# Mutating a Minibinder Against a Thermoflexus Peroxiredoxin

The target is a peroxiredoxin from Thermoflexus.

Target sequence: MRKAGTVLTLGLFLLMACQRGTANPTGPTMATPITMGLTTGIPAPEFELERLDGGTVRLRDLQGKVVLLNFWASWCVPCREEMPLLASIYRDYHAQGLEILGINLTSQDDFGEVRKFVEEFDPPFPILLDPNGRAERDYRIFGVPTTVFITREGIVHRVKVGILKGREDVEQTIRPLLGLR

Starting binder sequence: DDFSEEDFLQLLYMYAKELYKLKNDRRHRHDRRWRRYKRLRLRIYARWFRRTLRYYFQWLRAQQ

A model of the two together, with the target as the first chain:
Amino acid sequence: MRKAGTVLTLGLFLLMACQRGTANPTGPTMATPITMGLTTGIPAPEFELERLDGGTVRLRDLQGKVVLLNFWASWCVPCREEMPLLASIYRDYHAQGLEILGINLTSQDDFGEVRKFVEEFDPPFPILLDPNGRAERDYRIFGVPTTVFITREGIVHRVKVGILKGREDVEQTIRPLLGLR
Amino acid sequence: DDFSEEDFLQLLYMYAKELYKLKNDRRHRHDRRWRRYKRLRLRIYARWFRRTLRYYFQWLRAQQ
Repeated sequence: MRKAGTVLTLGLFLLMACQRGTANPTGPTMATPITMGLTTGIPAPEFELERLDGGTVRLRDLQGKVVLLNFWASWCVPCREEMPLLASIYRDYHAQGLEILGINLTSQDDFGEVRKFVEEFDPPFPILLDPNGRAERDYRIFGVPTTVFITREGIVHRVKVGILKGREDVEQTIRPLLGLR
Repeated sequence: DDFSEEDFLQLLYMYAKELYKLKNDRRHRHDRRWRRYKRLRLRIYARWFRRTLRYYFQWLRAQQ
């Protein structure tokens, strides 16, 4: 019976403890999670995008409104499933200063299918096109659906990756931003 | 926080679910337009699944 394995095990544990003790000064590799996606608390990236039904929308023209950006694609079934919720929220809050923009990942989509999708749902809010993928890149979109919540001052407040969890979850975010109870 | 392991896993699950449903949908298998549609959609979901998986592993490494 040899004690060499026991000494080696203790040495490895001490080295690991030392590394953790000394390598744990700043915690958060906050920069790394920020690199993965859109950082909250920053000015929302600017854009000028064409509407599907004609005209353009610039983010800066929406200052003073709470803005929800919904990034979607026609092939995305969960995006389809949440459209009724977004339409309902828009109808209820638009007059109180909410804007919703459906940003299609046009560079990742088939335009014929995009038109078919919109014709089917007839959303009450503007549908914007991103044919060069600039908004997708600037907003660091890595999955659809993704919803970006922007304050009246144009600051990214919340980023929801994946399907929205329901009306209450959305309202808990937007009502304070709108100045509502 | 809107960035969580649940968000990545939800996206991965949604793409895998759509891949499975589409791969096993044989209702229109004799329609040439439908076969083209199916092939394109399988490619899209597979690409987005792999992309999301790559981001998820990067995110996991950043949590250590």

All structures and binding effects described here are computed predictions, not measurements.

## Step 1: Ile44Val

Ile44, in the binder's second helix, rests against target Trp75. The calculation is indifferent to Ile44Val, so the starting binder remains the working design. Valine still meets Trp75, suggesting that isoleucine's extra carbon is dispensable.

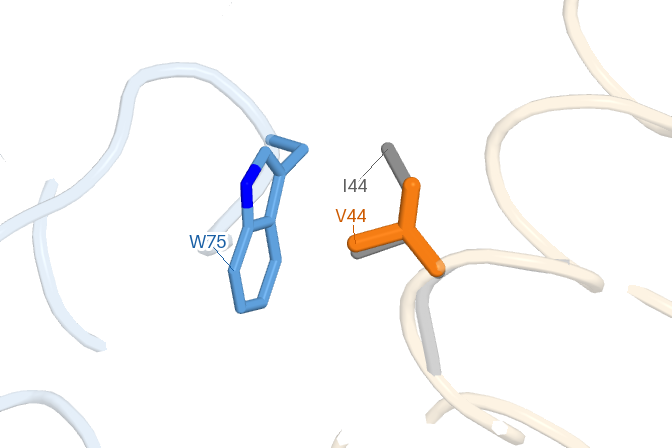
Ile44Val beside target Trp75, with the old side chain gray, the new one orange and the target blue. Throughout, dashed lines are the polar contacts of just the one model drawn; a bond that most other predictions lack is treated as absent in the text.

## Step 2: Arg47Met/Trp48Ala

Along the same helix, Arg47 hydrogen-bonds to target Gln108, while Trp48 lies against target Trp75, Leu105, Gln108 and Gly143. The pair is disfavored. Methionine finds no stable partner, alanine only grazes Trp75, and the binder shifts. Losing the large ring probably matters, although the missing hydrogen bond may contribute.

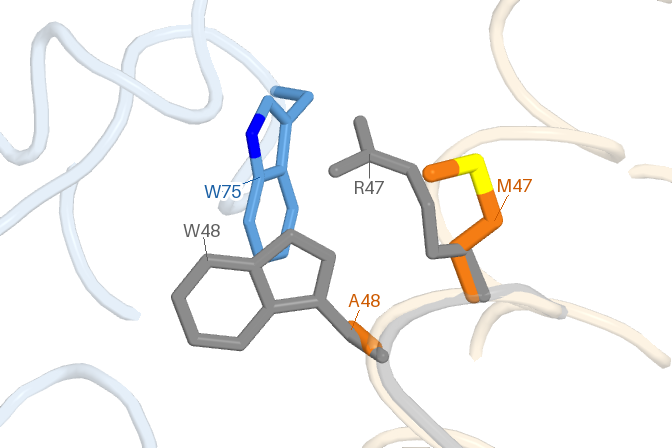
Arg47Met/Trp48Ala with target Trp75.

## Step 3: Phe8Asn/Gln58Arg

Phe8, in the first helix, contacts target Met36 and Phe142; Gln58, in the second, just brushes that methionine. The calculation disfavors these mutations and cannot place the binder reliably. Polar asparagine may suit the hydrophobic patch poorly, but its effect is not isolated.

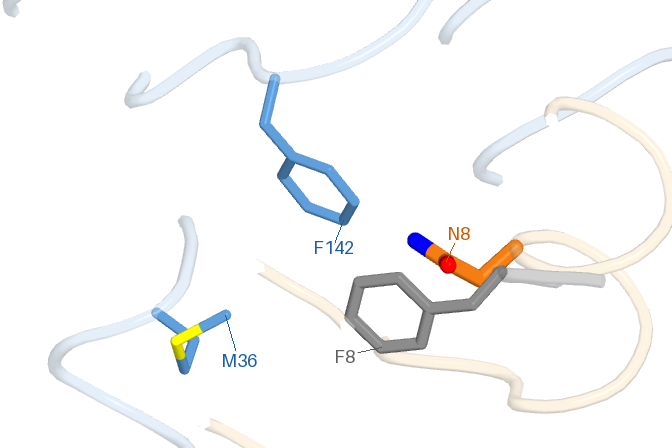
Phe8Asn overlaid on the earlier pose, with target Met36 and Phe142.

## Step 4: Glu6Tyr/Arg51Asn

Binder Glu6 forms a salt bridge with target Lys165. Binder Arg51 forms another with target Glu136 and hydrogen-bonds to the backbone of target Ile141. This variant is disfavored. Neither replacement holds a contact and the binder docks differently, perhaps because the charge pairs help orient it.

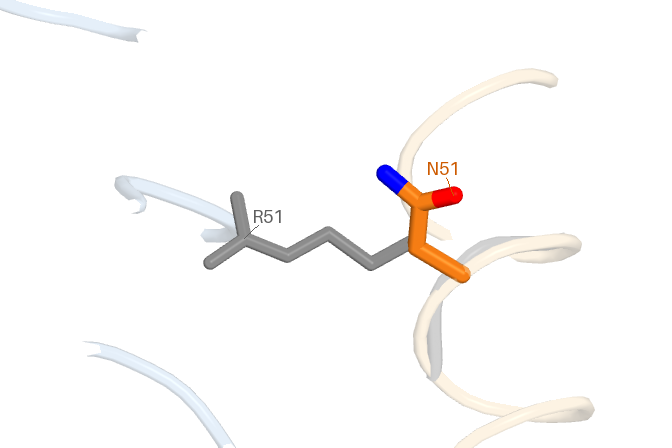
Arg51Asn, with no target residue near enough to draw.

## Step 5: Tyr55Val

Tyr55, late in the second helix, leans on target Met36 and Phe142. The calculation strongly favors valine, and this variant becomes the working design.

Val55 keeps both partners and adds target Ile34 and Thr35. The binder shifts: its Asp2, Leu9 and Gln10 gain contacts, while its Phe3 and Phe8 leave target Met36. A compact hydrophobic side chain plausibly lets the helix settle where tyrosine is too bulky.

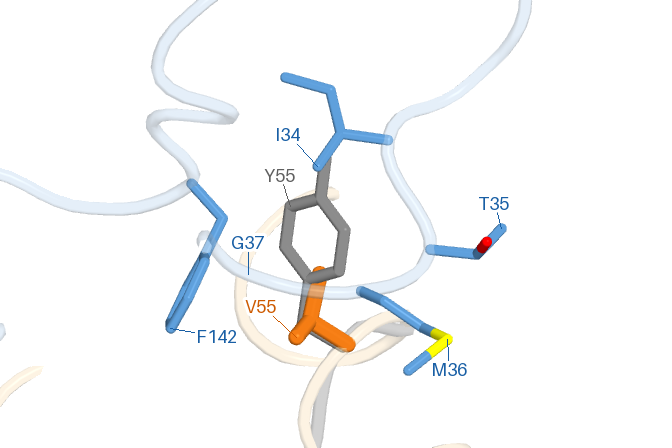
Tyr55Val among target Ile34, Thr35, Met36, Gly37 and Phe142.

## Step 6: Phe8Asp/Arg50Asn

Binder Phe8 now touches target Phe142, and binder Arg50 lies along target Leu15. The combination is strongly disfavored, and no dependable docking emerges. Burying aspartate's charge against an aromatic ring is a likely cost, though shortening residue 50 could add to it.

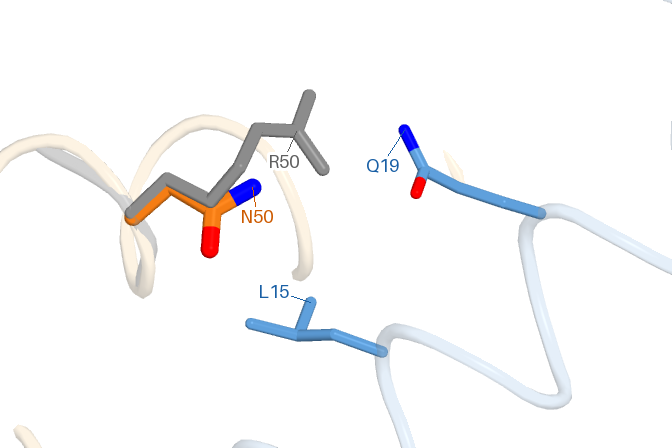
Arg50Asn overlaid on the earlier pose, with target Leu15 and Gln19.

## Step 7: Tyr37Trp

Tyr37, in the second helix, has no persistent target partner. Tryptophan leaves the prediction essentially unchanged and is not retained. It also makes no lasting contact, which probably explains the indifference.

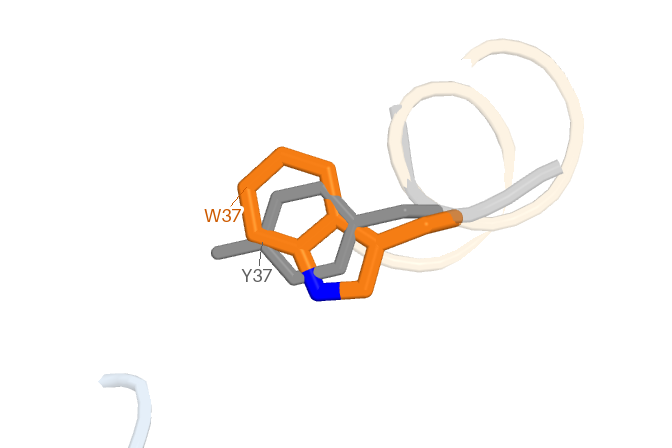
Tyr37Trp, with no target residue within drawing range.

## Step 8: Arg51Tyr

Besides its polar links to target Glu136 and Ile141, binder Arg51 now presses against target Ile34 and Phe142. The mutation is neither favored nor disfavored, so arginine stays. Tyrosine preserves the packing, reaches target Pro28 and Thr32, and hydrogen-bonds to the target backbone at Pro33 and Thr35. These gains may offset the lost salt bridge.

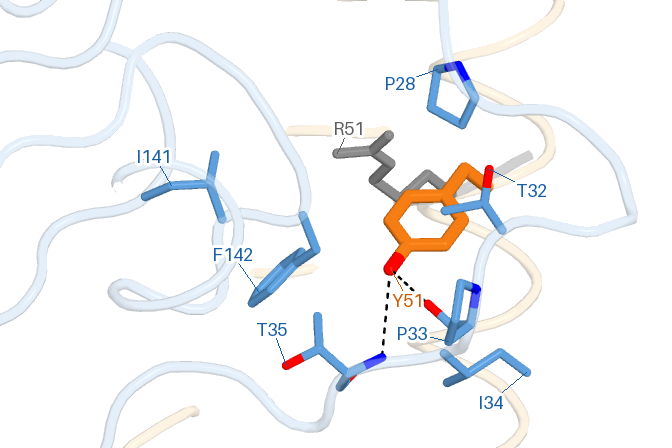
Arg51Tyr with target Pro28, Thr32 through Thr35, Ile141 and Phe142.

## Step 9: Tyr20Arg

Tyr20, in the first helix, touches target Leu14. The calculation treats arginine as roughly equivalent, and the working design stands. Arg20 gives up the contact, suggesting that it is peripheral or that adjustments elsewhere compensate.

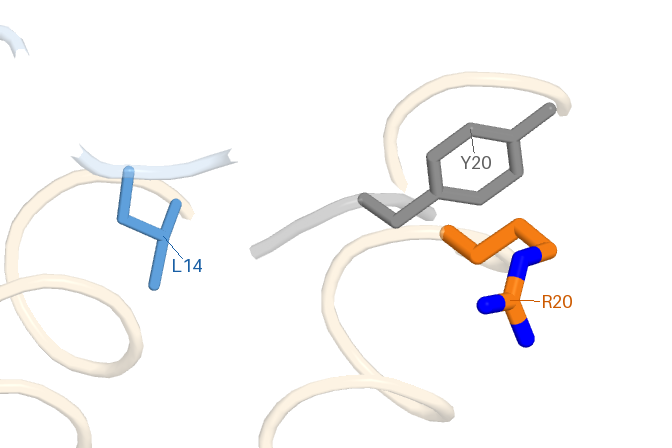
Tyr20Arg near target Leu14.

## Step 10: Trp48Ile

Binder Trp48 is now surrounded by target Trp75, Leu105, Gln108, Glu136 and Ile141 through Gly143. Isoleucine is strongly disfavored. It reaches only Trp75, so hydrophobicity alone appears insufficient: spanning this pocket seems to require the broad indole ring. That reading also fits the alanine variant in step 2.

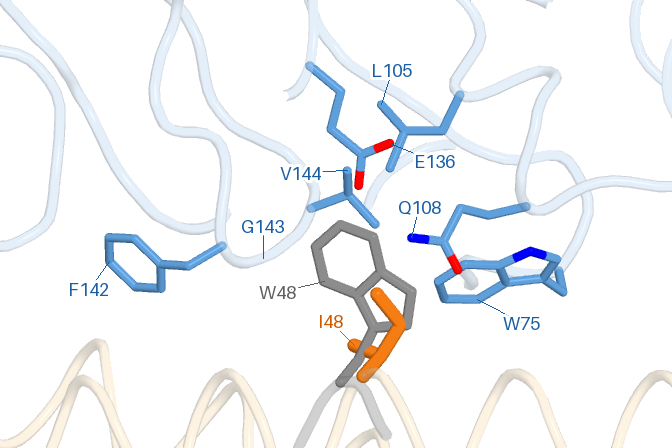
Trp48Ile amid target Trp75, Leu105, Gln108, Glu136 and Phe142 through Val144.

## Step 11: Phe8Asp/Leu19Ile

In the first helix, Phe8 meets target Phe142, while Leu19 merely skims target Leu14 and Leu15. The calculation heavily disfavors the pair and leaves the binder's placement uncertain. Every variant with a polar residue 8 shares this uncertainty, implicating the loss of Phe8, although each carries a second mutation.

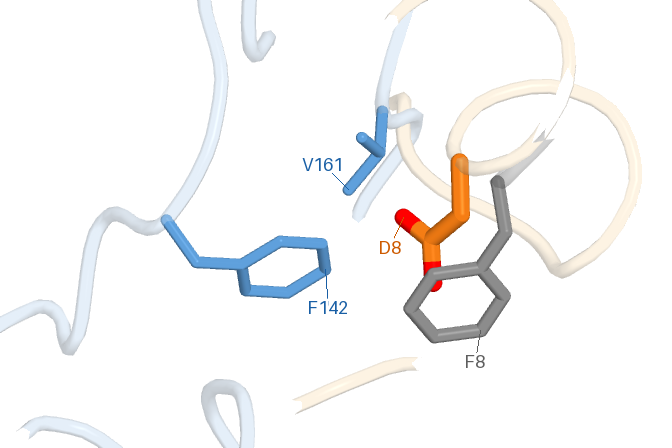
Phe8Asp overlaid on the earlier pose, with target Phe142 and Val161.

## Step 12: Tyr13Glu/Phe49Ile

Binder Tyr13 contacts target Val7, and binder Phe49 covers target Gly11 and Leu15. The computed outcome is neutral, and neither mutation is kept. Glutamate disengages and isoleucine only brushes target Leu14, so these aromatic contacts with the target's N-terminal helix appear expendable.

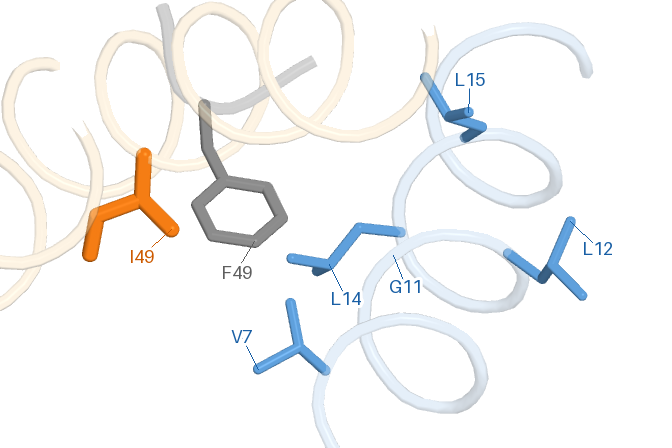
Phe49Ile with target Val7, Gly11, Leu12, Leu14 and Leu15.

## Step 13: Gln10Val/Arg51His

Binder Gln10 hydrogen-bonds to the backbone of target Ile163, while binder Arg51 engages target Ile34, Glu136, Ile141 and Phe142. These mutations are disfavored by a wide margin. The binder adopts another pose, with valine unpartnered and histidine touching target Phe142 and bonding to the backbone of target Met36. Histidine may lack the reach of arginine or tyrosine, but Gln10Val could also be responsible.

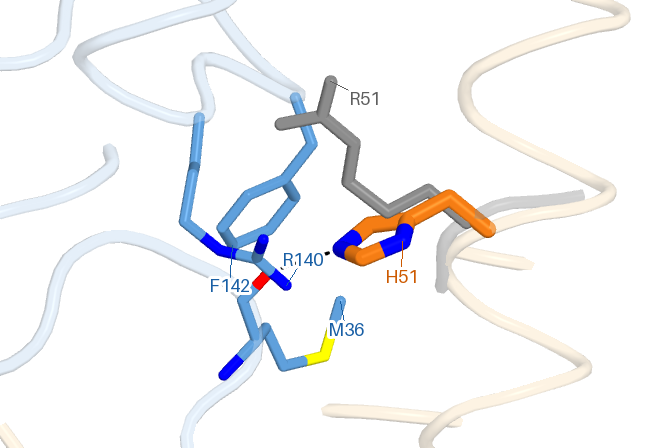
Arg51His with target Met36, Arg140 and Phe142.

## Step 14: Asp7Leu/Arg54Val

Binder Asp7 forms a salt bridge with target Lys160 and touches the neighboring Val161. Binder Arg54 lies against target Pro33 and Thr35, hydrogen-bonding to the Ile34 backbone between them. The calculation disfavors the pair. In a shifted pose, leucine retains only Val161 and valine has no stable contact. The likely cost is the loss of polar bonds that hydrocarbon side chains cannot make.

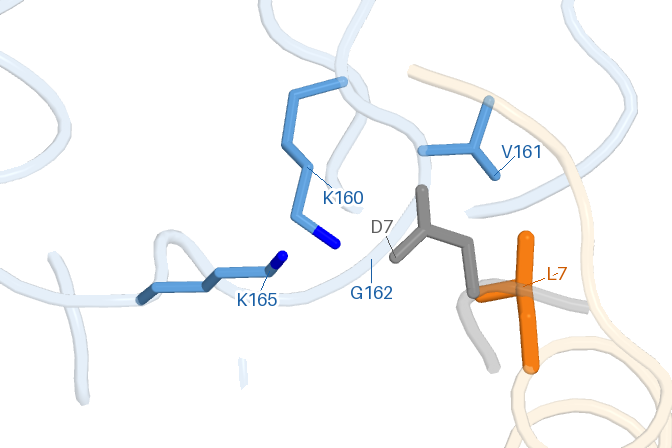
Asp7Leu with target Lys160, Val161, Gly162 and Lys165.

## Step 15: Phe3Val

Phe3, in the binder's opening loop, contacts target Gly37, Phe142, Val159 and Val161. Valine is disfavored here. It keeps only Val161 and is probably too short to reach across to Phe142.

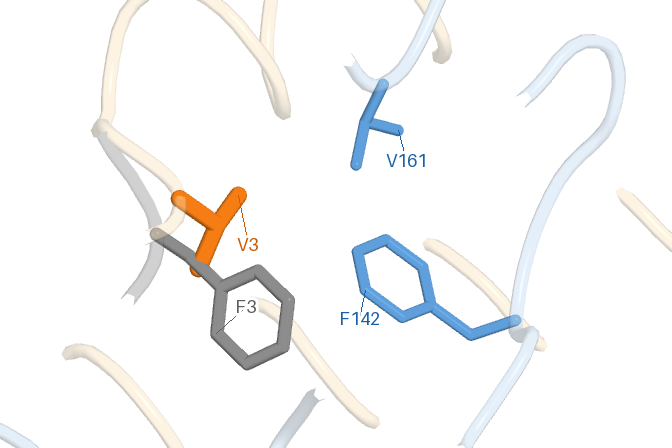
Phe3Val beside target Phe142 and Val161.

## Step 16: Leu19Tyr/Leu40Arg

Binder Leu19 only grazes target Leu14 and Leu15, and Leu40, in the second helix, has no consistent partner. The calculation favors this pair, and both mutations enter the working design.

Tyr19 rests on target Leu14, and Arg40 hydrogen-bonds to the backbone of target Asp109. Elsewhere, binder Asp2 trades its bond to target Thr40 for a salt bridge with target Arg158. Longer side chains may close gaps that leucine cannot, but neither mutation can be credited alone.

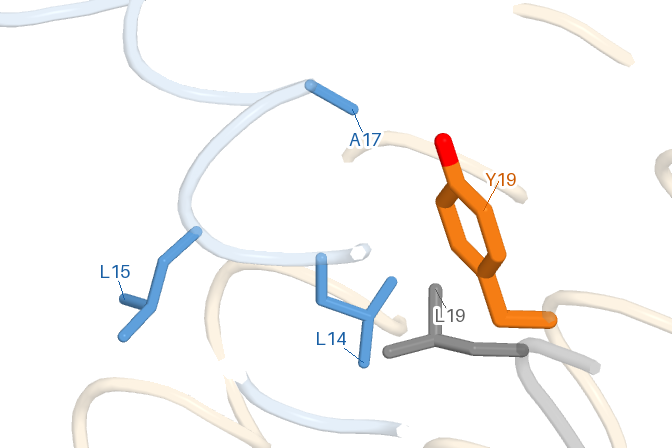
Leu19Tyr with target Leu14, Leu15 and Ala17.

## Step 17: Leu12Glu/Arg50Met

Binder Leu12 and Arg50 touch target Val7 and Leu15, respectively. The variant is disfavored and set aside. Both replacements keep those partners, so the local contacts do not explain the result. Placing glutamate's charge beside a hydrophobic valine is one possible penalty.

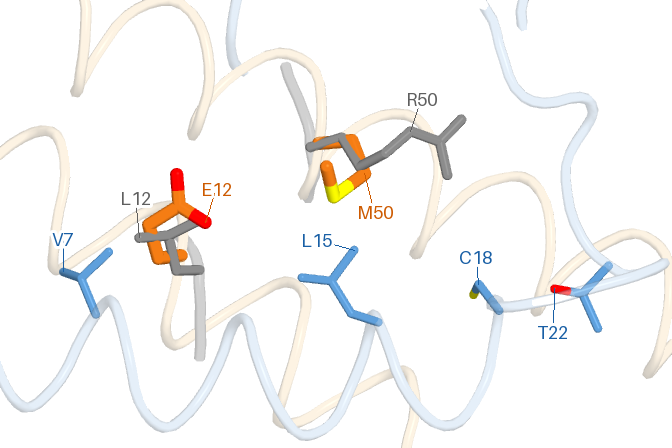
Leu12Glu/Arg50Met with target Val7, Leu15, Cys18 and Thr22.

## Step 18: Phe3Leu/Tyr37Trp

Binder Phe3 now sits against target Phe142 and Val161, and binder Tyr37 against target Asp110. The combination is favored by the calculation and carried forward. Leucine, unlike valine, retains both hydrophobic partners, while tryptophan only skims target Asp110 and Glu113. These contacts do not account for the gain. The neutral result of step 7 hints at a role for Leu3, but comes from a different background.

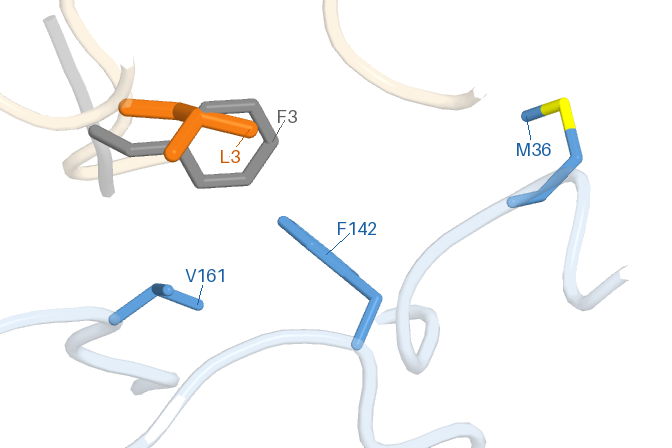
Phe3Leu with target Met36, Phe142 and Val161.

## The Resulting Design

The best design overall carries Phe3Leu/Leu19Tyr/Tyr37Trp/Leu40Arg/Tyr55Val. The calculation strongly favors it over the start and predicts its interface with confidence.

Final binder sequence: DDLSEEDFLQLLYMYAKEYYKLKNDRRHRHDRRWRRWKRRRLRIYARWFRRTLRVYFQWLRAQQ

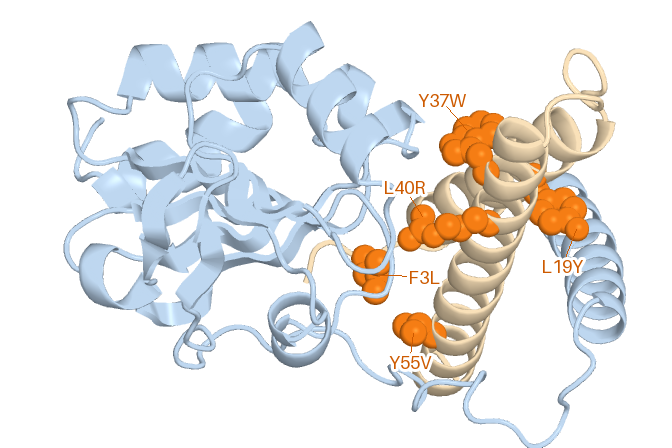
The final complex, with the target pale blue, the binder pale orange and the side chains that differ from the start as orange spheres.

## What This Target Wants

The predictions favor a binder that covers the hydrophobic surface around target Trp75, Phe142 and Val161. The clearest preferences are for a broad tryptophan at binder position 48 and a compact valine rather than tyrosine at 55. Position 3 appears to need a hydrophobic side chain with the reach of leucine or phenylalanine, and paired mutations suggest keeping phenylalanine at 8.

Around this core, the best model pairs binder Asp2, Asp7 and Arg51 with target Arg158, Lys160 and Glu136, respectively, although tyrosine is tolerated at 51. Binder Tyr19 and Arg40 are favored together, reaching target Leu14 and the Asp109 backbone.

The predictions argue against shrinking binder residue 48 or shortening residue 3 to valine. Less certainly, because the mutations come in pairs, they discourage polar residues at 8, a negative charge at 12, shorter side chains at 51, and hydrophobic replacements for the polar contacts at 7, 10 and 54.